User: The target is a DUF4411 family protein from Hydrogenibacillus, possibly a single domain of it: MSAPLFLLDTSVFTQAARSYYAFDIAPSFWKAILTHAGKGKIISIDRVKDEIDRGNDQLKRWLNDHFTPFIQSTQTADIVHHYGEIIRWASGQPQYRRAAINEFAAANNADAWVMAFAKARNLIVVTQEAPSPLSKKSIKIPDVCRTHQIKSIDTFELMRRLNIKI

The starting design is an 82-residue minibinder: EEEKEDRKEEKQEEMRKEQAKIAEIMAEEFEELGLGDSPEFQELKRELKEAPRDGKDPEEFSEAFVEFIVIAFDKAEEKKEE

Folding the sequences together gives this model.
Amino acid sequence: MSAPLFLLDTSVFTQAARSYYAFDIAPSFWKAILTHAGKGKIISIDRVKDEIDRGNDQLKRWLNDHFTPFIQSTQTADIVHHYGEIIRWASGQPQYRRAAINEFAAANNADAWVMAFAKARNLIVVTQEAPSPLSKKSIKIPDVCRTHQIKSIDTFELMRRLNIKI
Amino acid sequence: EEEKEDRKEEKQEEMRKEQAKIAEIMAEEFEELGLGDSPEFQELKRELKEAPRDGKDPEEFSEAFVEFIVIAFDKAEEKKEE
């Protein structure tokens, strides 16, 4: 098995579960995620799991029942270092308001950790966030990824690359 | 109402404790680079370590956490150029 290629952020899970691929409408989507994770292609991180765990819904139960083996820890020195670099970068951008920077650095926000992990491990970030290059209030994953030369795609491009048909 | 406020404060305390843990991991790396002699760095490190108990406003704590990261990385770059 090759190394993991794709790192899923919170929005991949939540938008699918709570909108277009609800468990009762498209159970095959969730099976495909597990199949490719079992092949070593798809992972996520502990910080994303923490965000999902704060919900009390079927997504939390599914993740804890089935996806836990594919959750990786962010608690290593190299990932923590990349996280610090991303936070330092964000704080230096005159575009962003202080509140946006503080929210980005909040412990309950997985976004900077997703990007730090992807940078450290040379992975492709998968996110449903849309770019917002002029925003002062929000620091969005696609905008940060572009700046830090981290590849990012959405859920539908992930499905095309893995030939997932549901 | 009072139970809702208690839950909110507990979640904020957990967030502050996690940021303090992250800062401690970073501090270990930067103290080996000589930042232990910086009073500003040591004060921020102390502030972040103690803030979960201090009742510090979550926004004020997040600002201190970001400032700690900025100071640590800036001073580490200055040290390398010397």
């Amino acid at each position: 098995m090759s190394a993991p290629l794709f790192l899923l952020d919170t929005s991949v899970f939540t938008q699918a579960a709570r909108s277009y691929y609800a468990f009762d409408i498209a159970p095959s989507f969730w099976k495909a995620i597990l199949t490719h994770a079992g092949k070593g292609k798809i992972i996520s991180i502990d910080r994303v799991k923490d965000e999902i765990d704060r919900g009390n819904d079927q997504l939390k139960r599914w993740l804890n029942d089935h996806f836990t083996p594919f959750i990786q820890s962010t608690q290593t020195a190299d990932i923590v270092h990349h996280y610090g670099e991303i936070i330092r970068w964000a704080s230096g951008q005159p575009q962003y308001r202080r509140a946006a920077i503080n929210e980005f650095a909040a412990a309950n926000n997985a976004d900077a950790w997703v990007m730090a992990f992807a940078k450290a491990r040379n992975l492709i970030v998968v996110t449903q966030e849309a770019p917002s290059p002029l925003s002062k209030k929000s620091i969005k994953i696609p905008d940060v990824c572009r700046t830090h030369q981290i590849k990012s795609i959405d859920t539908f491009e992930l499905m095309r690359r893995l030939n997932i048909k549901i | 109402e009072e139970e809702k406020e208690d839950r909110k404060e507990e979640k904020q305390e957990e967030m502050r404790k996690e940021q303090a843990k992250i800062a401690e991991i970073m501090a270990e790396e930067f103290e080996e680079l000589g930042l232990g002699d910086s009073p500003e760095f040591q004060e921020l490190k102390r502030e972040l370590k103690e803030a979960p108990r201090d009742g510090k406003d979550p926004e004020e704590f997040s600002e201190a956490f970001v400032e700690f990261i900025v100071i640590a990385f800036d001073k580490a770059e200055e040290k390398k150029e010397e």

How does it sit on the target?

Reply: Every structure and binding effect here is a prediction, and nothing is measured. The binder uses its helices 1 and 3. On helix 1, I22, I25 and M26 cover the target's V80, Y83 and W113, flanked by polar contacts from E18, Q19 and E29. On helix 3, F65, V66, I69 and F73 lie across a patch that includes the target's Y83, G84 and I87, while acidic side chains pair with its R88 and R98.

User: With the start as our reference, what is the expected affinity change for the binder swap F65Q?

Reply: A large decrease. F65 rests against the target's Y83 and A105, and the mutant cannot be placed reliably. Glutamine is smaller and polar, so it probably cannot replace the ring on that nonpolar surface.

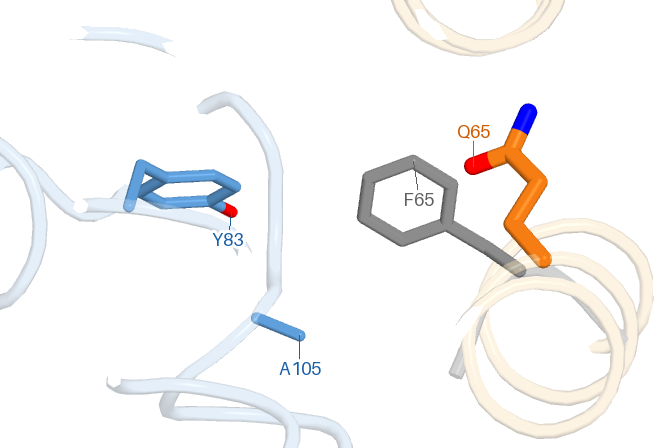
F65Q laid onto the reference pose near Y83 and A105, with the old side chain gray, the new one orange and target residues blue. Dashes in these pictures mark polar contacts in a single prediction; the discussion ignores those that don't recur across predictions.

User: Is predicted binding better after E29K/E63M/F65V/V70A, or not?

Reply: Not. It's far worse, with no dependable binding mode. The swaps replace the binder residues that hydrogen-bond to the target's H81, pair with R98, cover Y83 and touch R88. Losing F65 is a suspect, but its share cannot be separated.

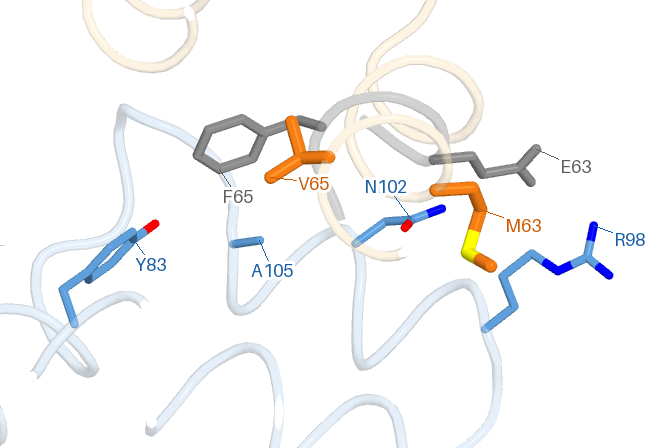
E63M and F65V laid onto the reference pose near the target's Y83, R98 and A105.

User: Is modelled binding gained or reduced with Q19N/E63Q/E77R?

Reply: Greatly reduced, and the placement is uncertain. Asparagine may be too short for Q19's hydrogen bond to the backbone of target A105. The other swaps remove the charges paired with the target's R98 and R88, and arginine could repel R88. Any of these may contribute.

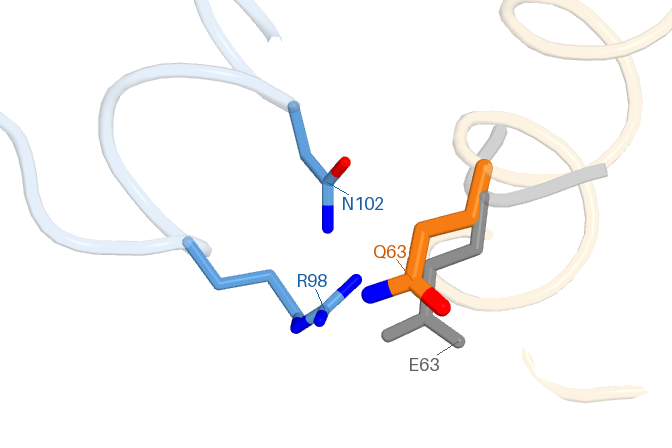
E63Q beside the target's R98 and N102.

User: Would the V66L mutant be expected to outcompete the reference for the target?

Reply: No, plausibly it would lose by a wide margin. Valine fits against the target's I87 and I101, whereas leucine meets S91 and the binder shifts. Its M15 and E18 leave target A107, and E18 trades R47 for R54. The site seems too tight for a longer side chain.

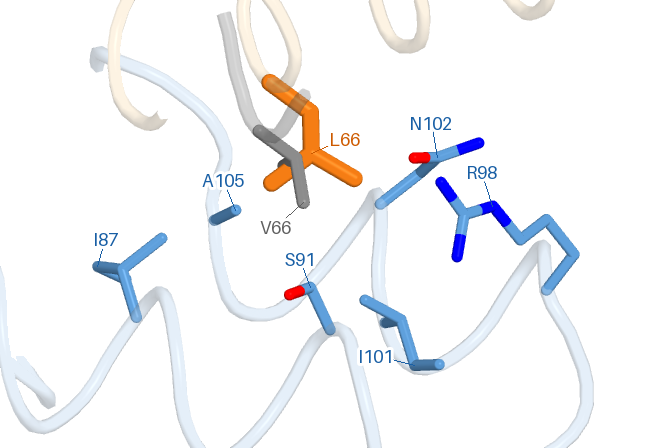
V66L among the target's I87, S91 and I101.

User: State how I22T alters the predicted interaction.

Reply: It leaves it essentially unaltered. Threonine touches the target's Y83 and W113 just as isoleucine does, and binder E59 picks up a hydrogen bond to target N102. A smaller branched residue apparently suffices, but the reference stays as it is.

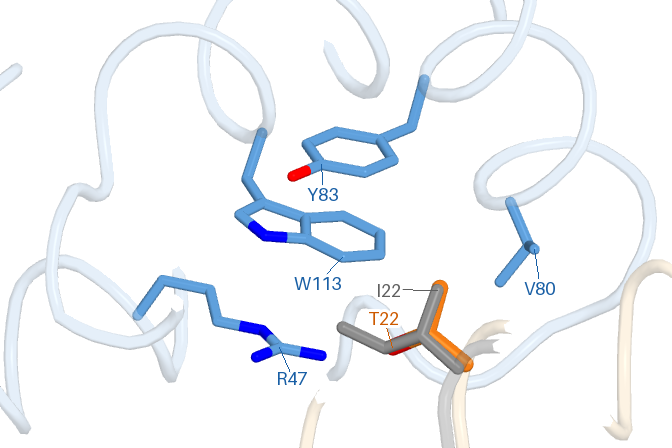
I22T beside the target's Y83 and W113.

User: What is the expected affinity change for I22T/I25M/E63S/E67D?

Reply: An increase, so this becomes the reference. M25 keeps the contact with target V80 and extends to T76. S63 replaces a salt bridge to target R98 with hydrogen bonds, one through the backbone, while D67 supplies a salt bridge that E67 did not. Since I22T alone changes little, the gain probably involves the other swaps.

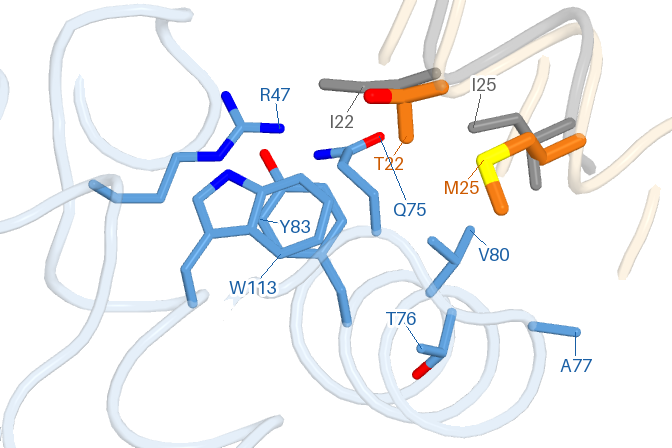
I22T and I25M near the target's T76, V80, Y83 and W113.

User: Is predicted binding better after A72V, or not?

Reply: Not better; about the same. Neither alanine nor valine makes lasting contact with the target, which probably explains the indifference. The reference keeps alanine.

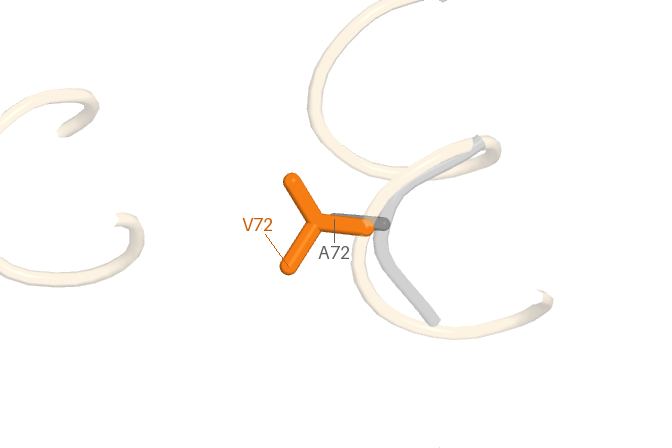
A72V, with no target residue near enough to draw.

User: Is modelled binding gained or reduced with Q19L?

Reply: Sharply reduced. Leucine still touches target A107 but cannot make glutamine's hydrogen bond to the A105 backbone, and binder F65 loses its contact with A105 too. That bond seems to hold this edge of the interface in place.

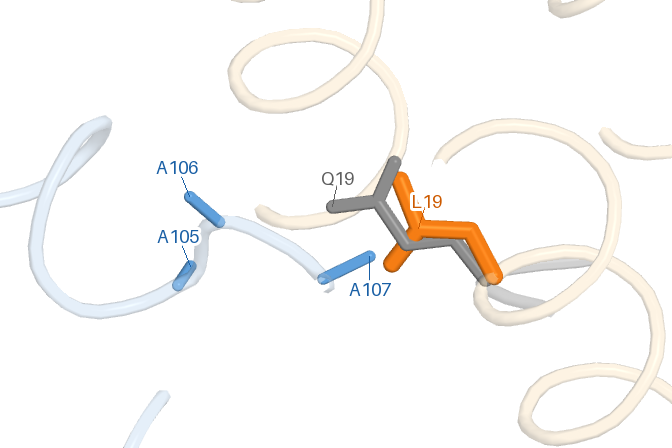
Q19L beside the target's A105, A106 and A107.

User: Would F65Q, made on the current reference, be expected to outcompete it?

Reply: No, plausibly it would lose heavily. Without the ring against the target's Y83 and A105, there is again no trustworthy pose. The added contacts elsewhere do not appear to compensate.

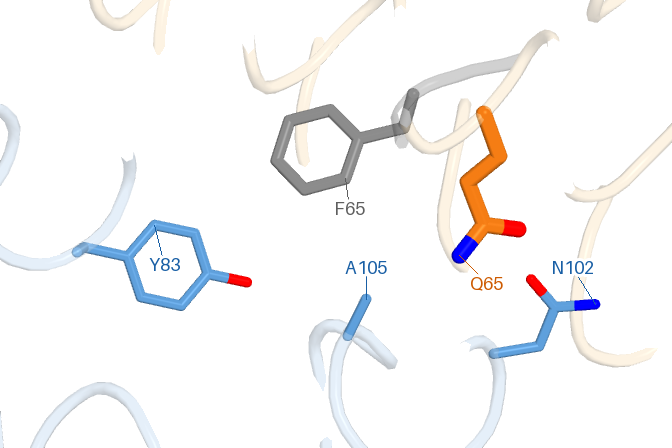
F65Q near the target's Y83, N102 and A105.

User: State how M15D/E18M/M26L alters the predicted interaction.

Reply: The interaction is enhanced, and this mutant is the new reference. D15 forms a salt bridge with target R54 and still touches A107. M18 lies against R47 in place of a salt bridge, and L26 keeps V80 but gives up Y83. Binder K11 also comes close to R54, despite their like charges. The new charge pair may help, though no swap is isolated.

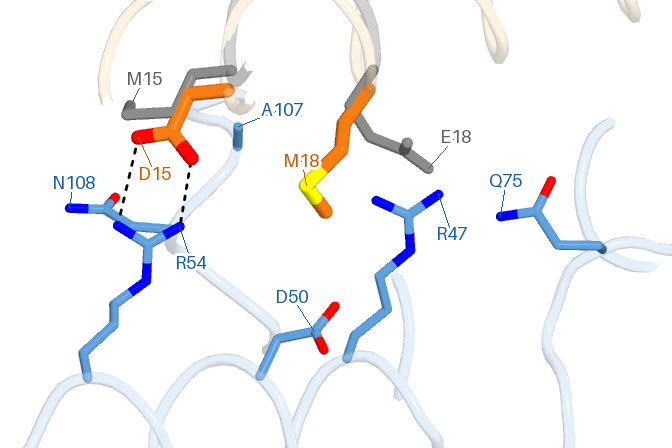
M15D and E18M near the target's R47, R54 and A107.

User: What is the expected affinity change for D15S/M25S/L26P/V66S?

Reply: A large decrease, with no convincing arrangement of the complex. The serines remove the charge facing target R54 and the nonpolar side chains against V80, I87 and I101. Proline may also disrupt the binder's helix 1.

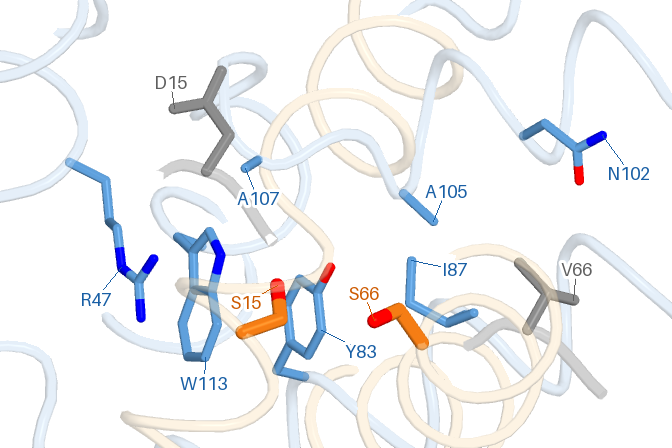
D15S and V66S laid onto the reference pose near the target's R47, I87 and A107.

User: Is predicted binding better after K11E/D15W/E29L/E77Y, or not?

Reply: Not. It's much worse. E11 loses touch with the target, W15 only grazes N108, L29 meets V80 instead of bonding to H81, and Y77 leans on R88 with no salt bridge. Binder Q19 also loses its bond to target A105. A new pairing of binder K21 with target D50 seemingly cannot offset these polar losses.

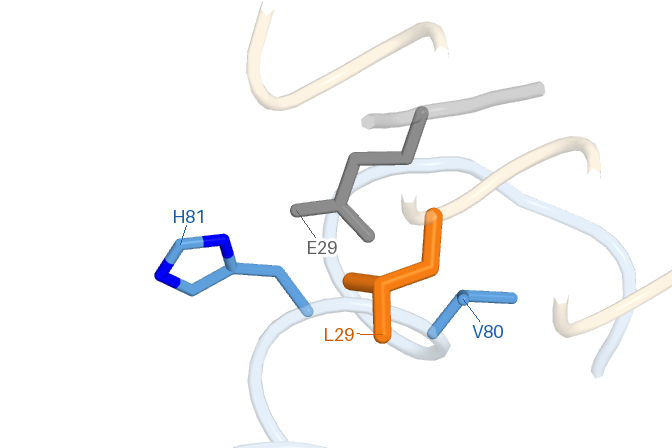
E29L near the target's V80 and H81, with the old binder laid onto the new pose.

User: Is modelled binding gained or reduced with M18I/F65R/D67F?

Reply: Strongly reduced, and the binder has no well-defined position. F65R puts a charge where the ring covers the target's Y83 and A105, D67F removes a salt bridge to R98, and M18I changes the residue against R47. This fits the other F65 swaps without proving the cause.

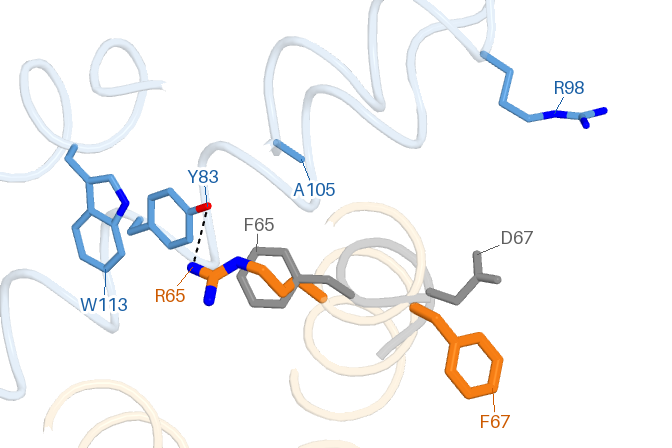
F65R and D67F near the target's Y83, R98 and A105.

User: Would K11Q be expected to outcompete the reference?

Reply: Plausibly not; they look evenly matched. Glutamine removes the positive charge near target R54 and only brushes that residue. The repulsion may be mild, or its relief balanced by lost contact. The reference keeps K11.

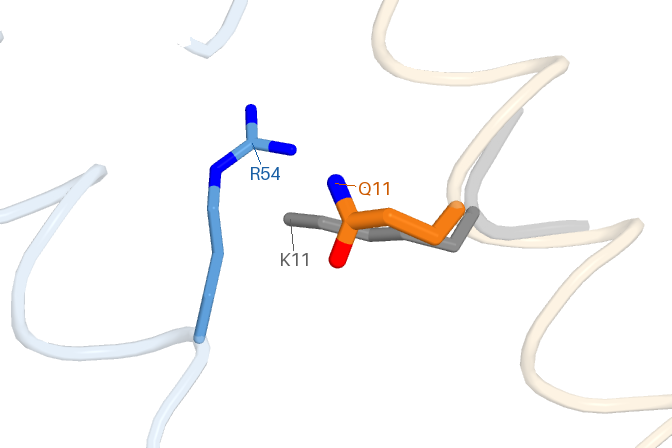
K11Q beside the target's R54.

User: State how K11Q/L26F/E29D/S62R alters the predicted interaction.

Reply: The interaction is greatly diminished. F26 adds contact with target G84, and R62 reaches A106 and pairs with E103, but the shorter D29 loses the hydrogen bond to H81. K11Q alone is neutral, so that lost bond or poorly fitting bulk is a likelier cause. Extra contacts do not guarantee a better design.

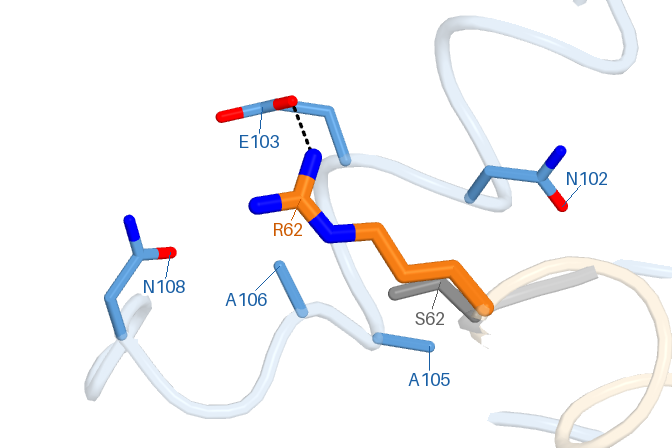
S62R near the target's N102, E103 and A106.

User: What is the expected affinity change for D15E/M25L/S63A/V66Y?

Reply: A steep decrease, leaving the pose unresolved. Tyrosine is bulkier than the leucine that already fits poorly by the target's I87 and I101, so crowding is plausible. However, A63 also lacks serine's hydroxyl near target R98, and the residues facing R54 and V80 change too.

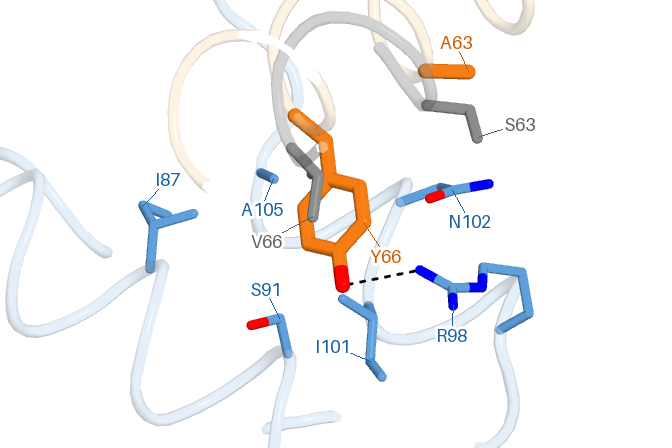
V66Y and S63A near the target's I87, R98 and I101.

User: Is predicted binding better after E59N, or not?

Reply: Better, yes, and it becomes the reference. Glutamate rests against target N102, while asparagine only skims N102, E103 and A106. Elsewhere, binder M18 gains contact with target A107, and binder K11 leaves R54. Removing a negative charge near E103 may help, but the contacts do not clearly explain the gain.

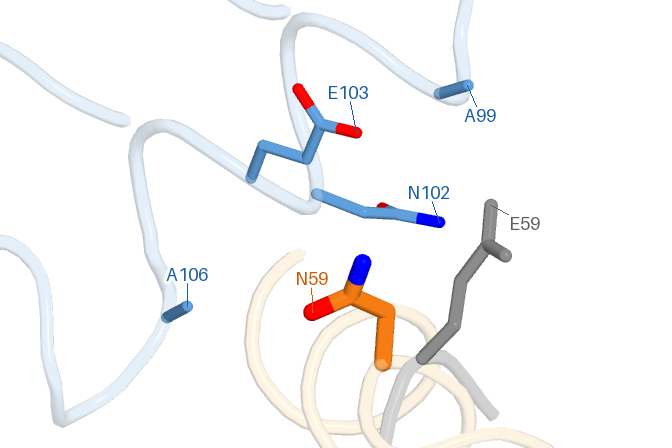
E59N near the target's N102, E103 and A106.

User: Is modelled binding gained or reduced with L26Y/D67E/I69G/D74K?

Reply: Reduced by a lot, with no credible docked pose. Glycine removes the side chain covering the target's G84 and I87, and lysine turns a salt bridge with R88 into likely repulsion. The residues facing V80 and R98 also grow, so no single swap can be blamed.

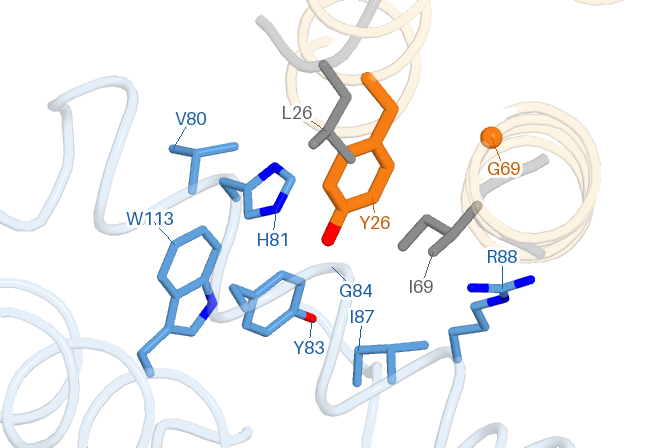
L26Y and I69G laid onto the reference pose near the target's V80, G84 and I87.

User: Which design comes out best, and what does this target want from a binder?

Reply: The best carries M15D/E18M/I22T/I25M/M26L/E59N/E63S/E67D. It is predicted to bind far better than the start, with a confidently modelled interface: EEEKEDRKEEKQEEDRKMQAKTAEMLAEEFEELGLGDSPEFQELKRELKEAPRDGKDPNEFSSAFVDFIVIAFDKAEEKKEE

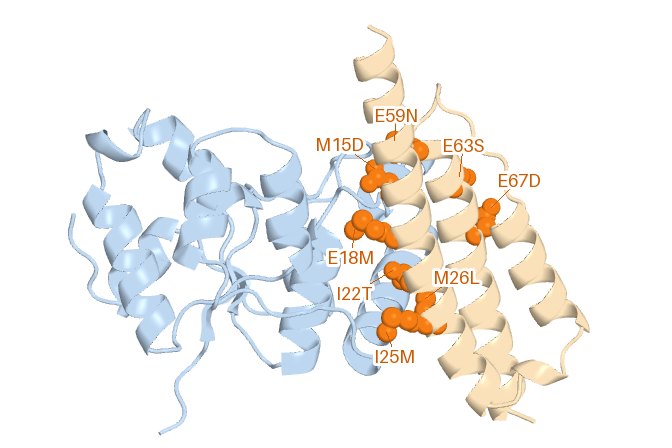
The final complex, with the target pale blue, the binder pale orange and side chains that differ from the start as orange spheres.

The predictions favor three binder residues most clearly, since single swaps at each are very costly: aromatic F65 against the target's Y83 and A105, compact V66 against I87 and I101, and Q19 bonding to the A105 backbone. Binder I69 and F73 extend the nonpolar surface over target G84, and M25 and L26 cover V80. Position 22 accepts isoleucine or threonine.

Around that core, the predictions favor acids facing the target's arginines: D15 for R54, D67 for R98 with help from S63, and D74 and E77 for R88. Binder E29 bonds to target H81, and M18 lies along R47. These preferences are less certain because they come from combined swaps, whereas neutral asparagine at 59 improves predicted binding on its own.

The predictions argue against polar residues at binder position 65, extra bulk at 66, losing the hydrogen bond at 19 and, more tentatively, placing positive charges opposite the target's R88.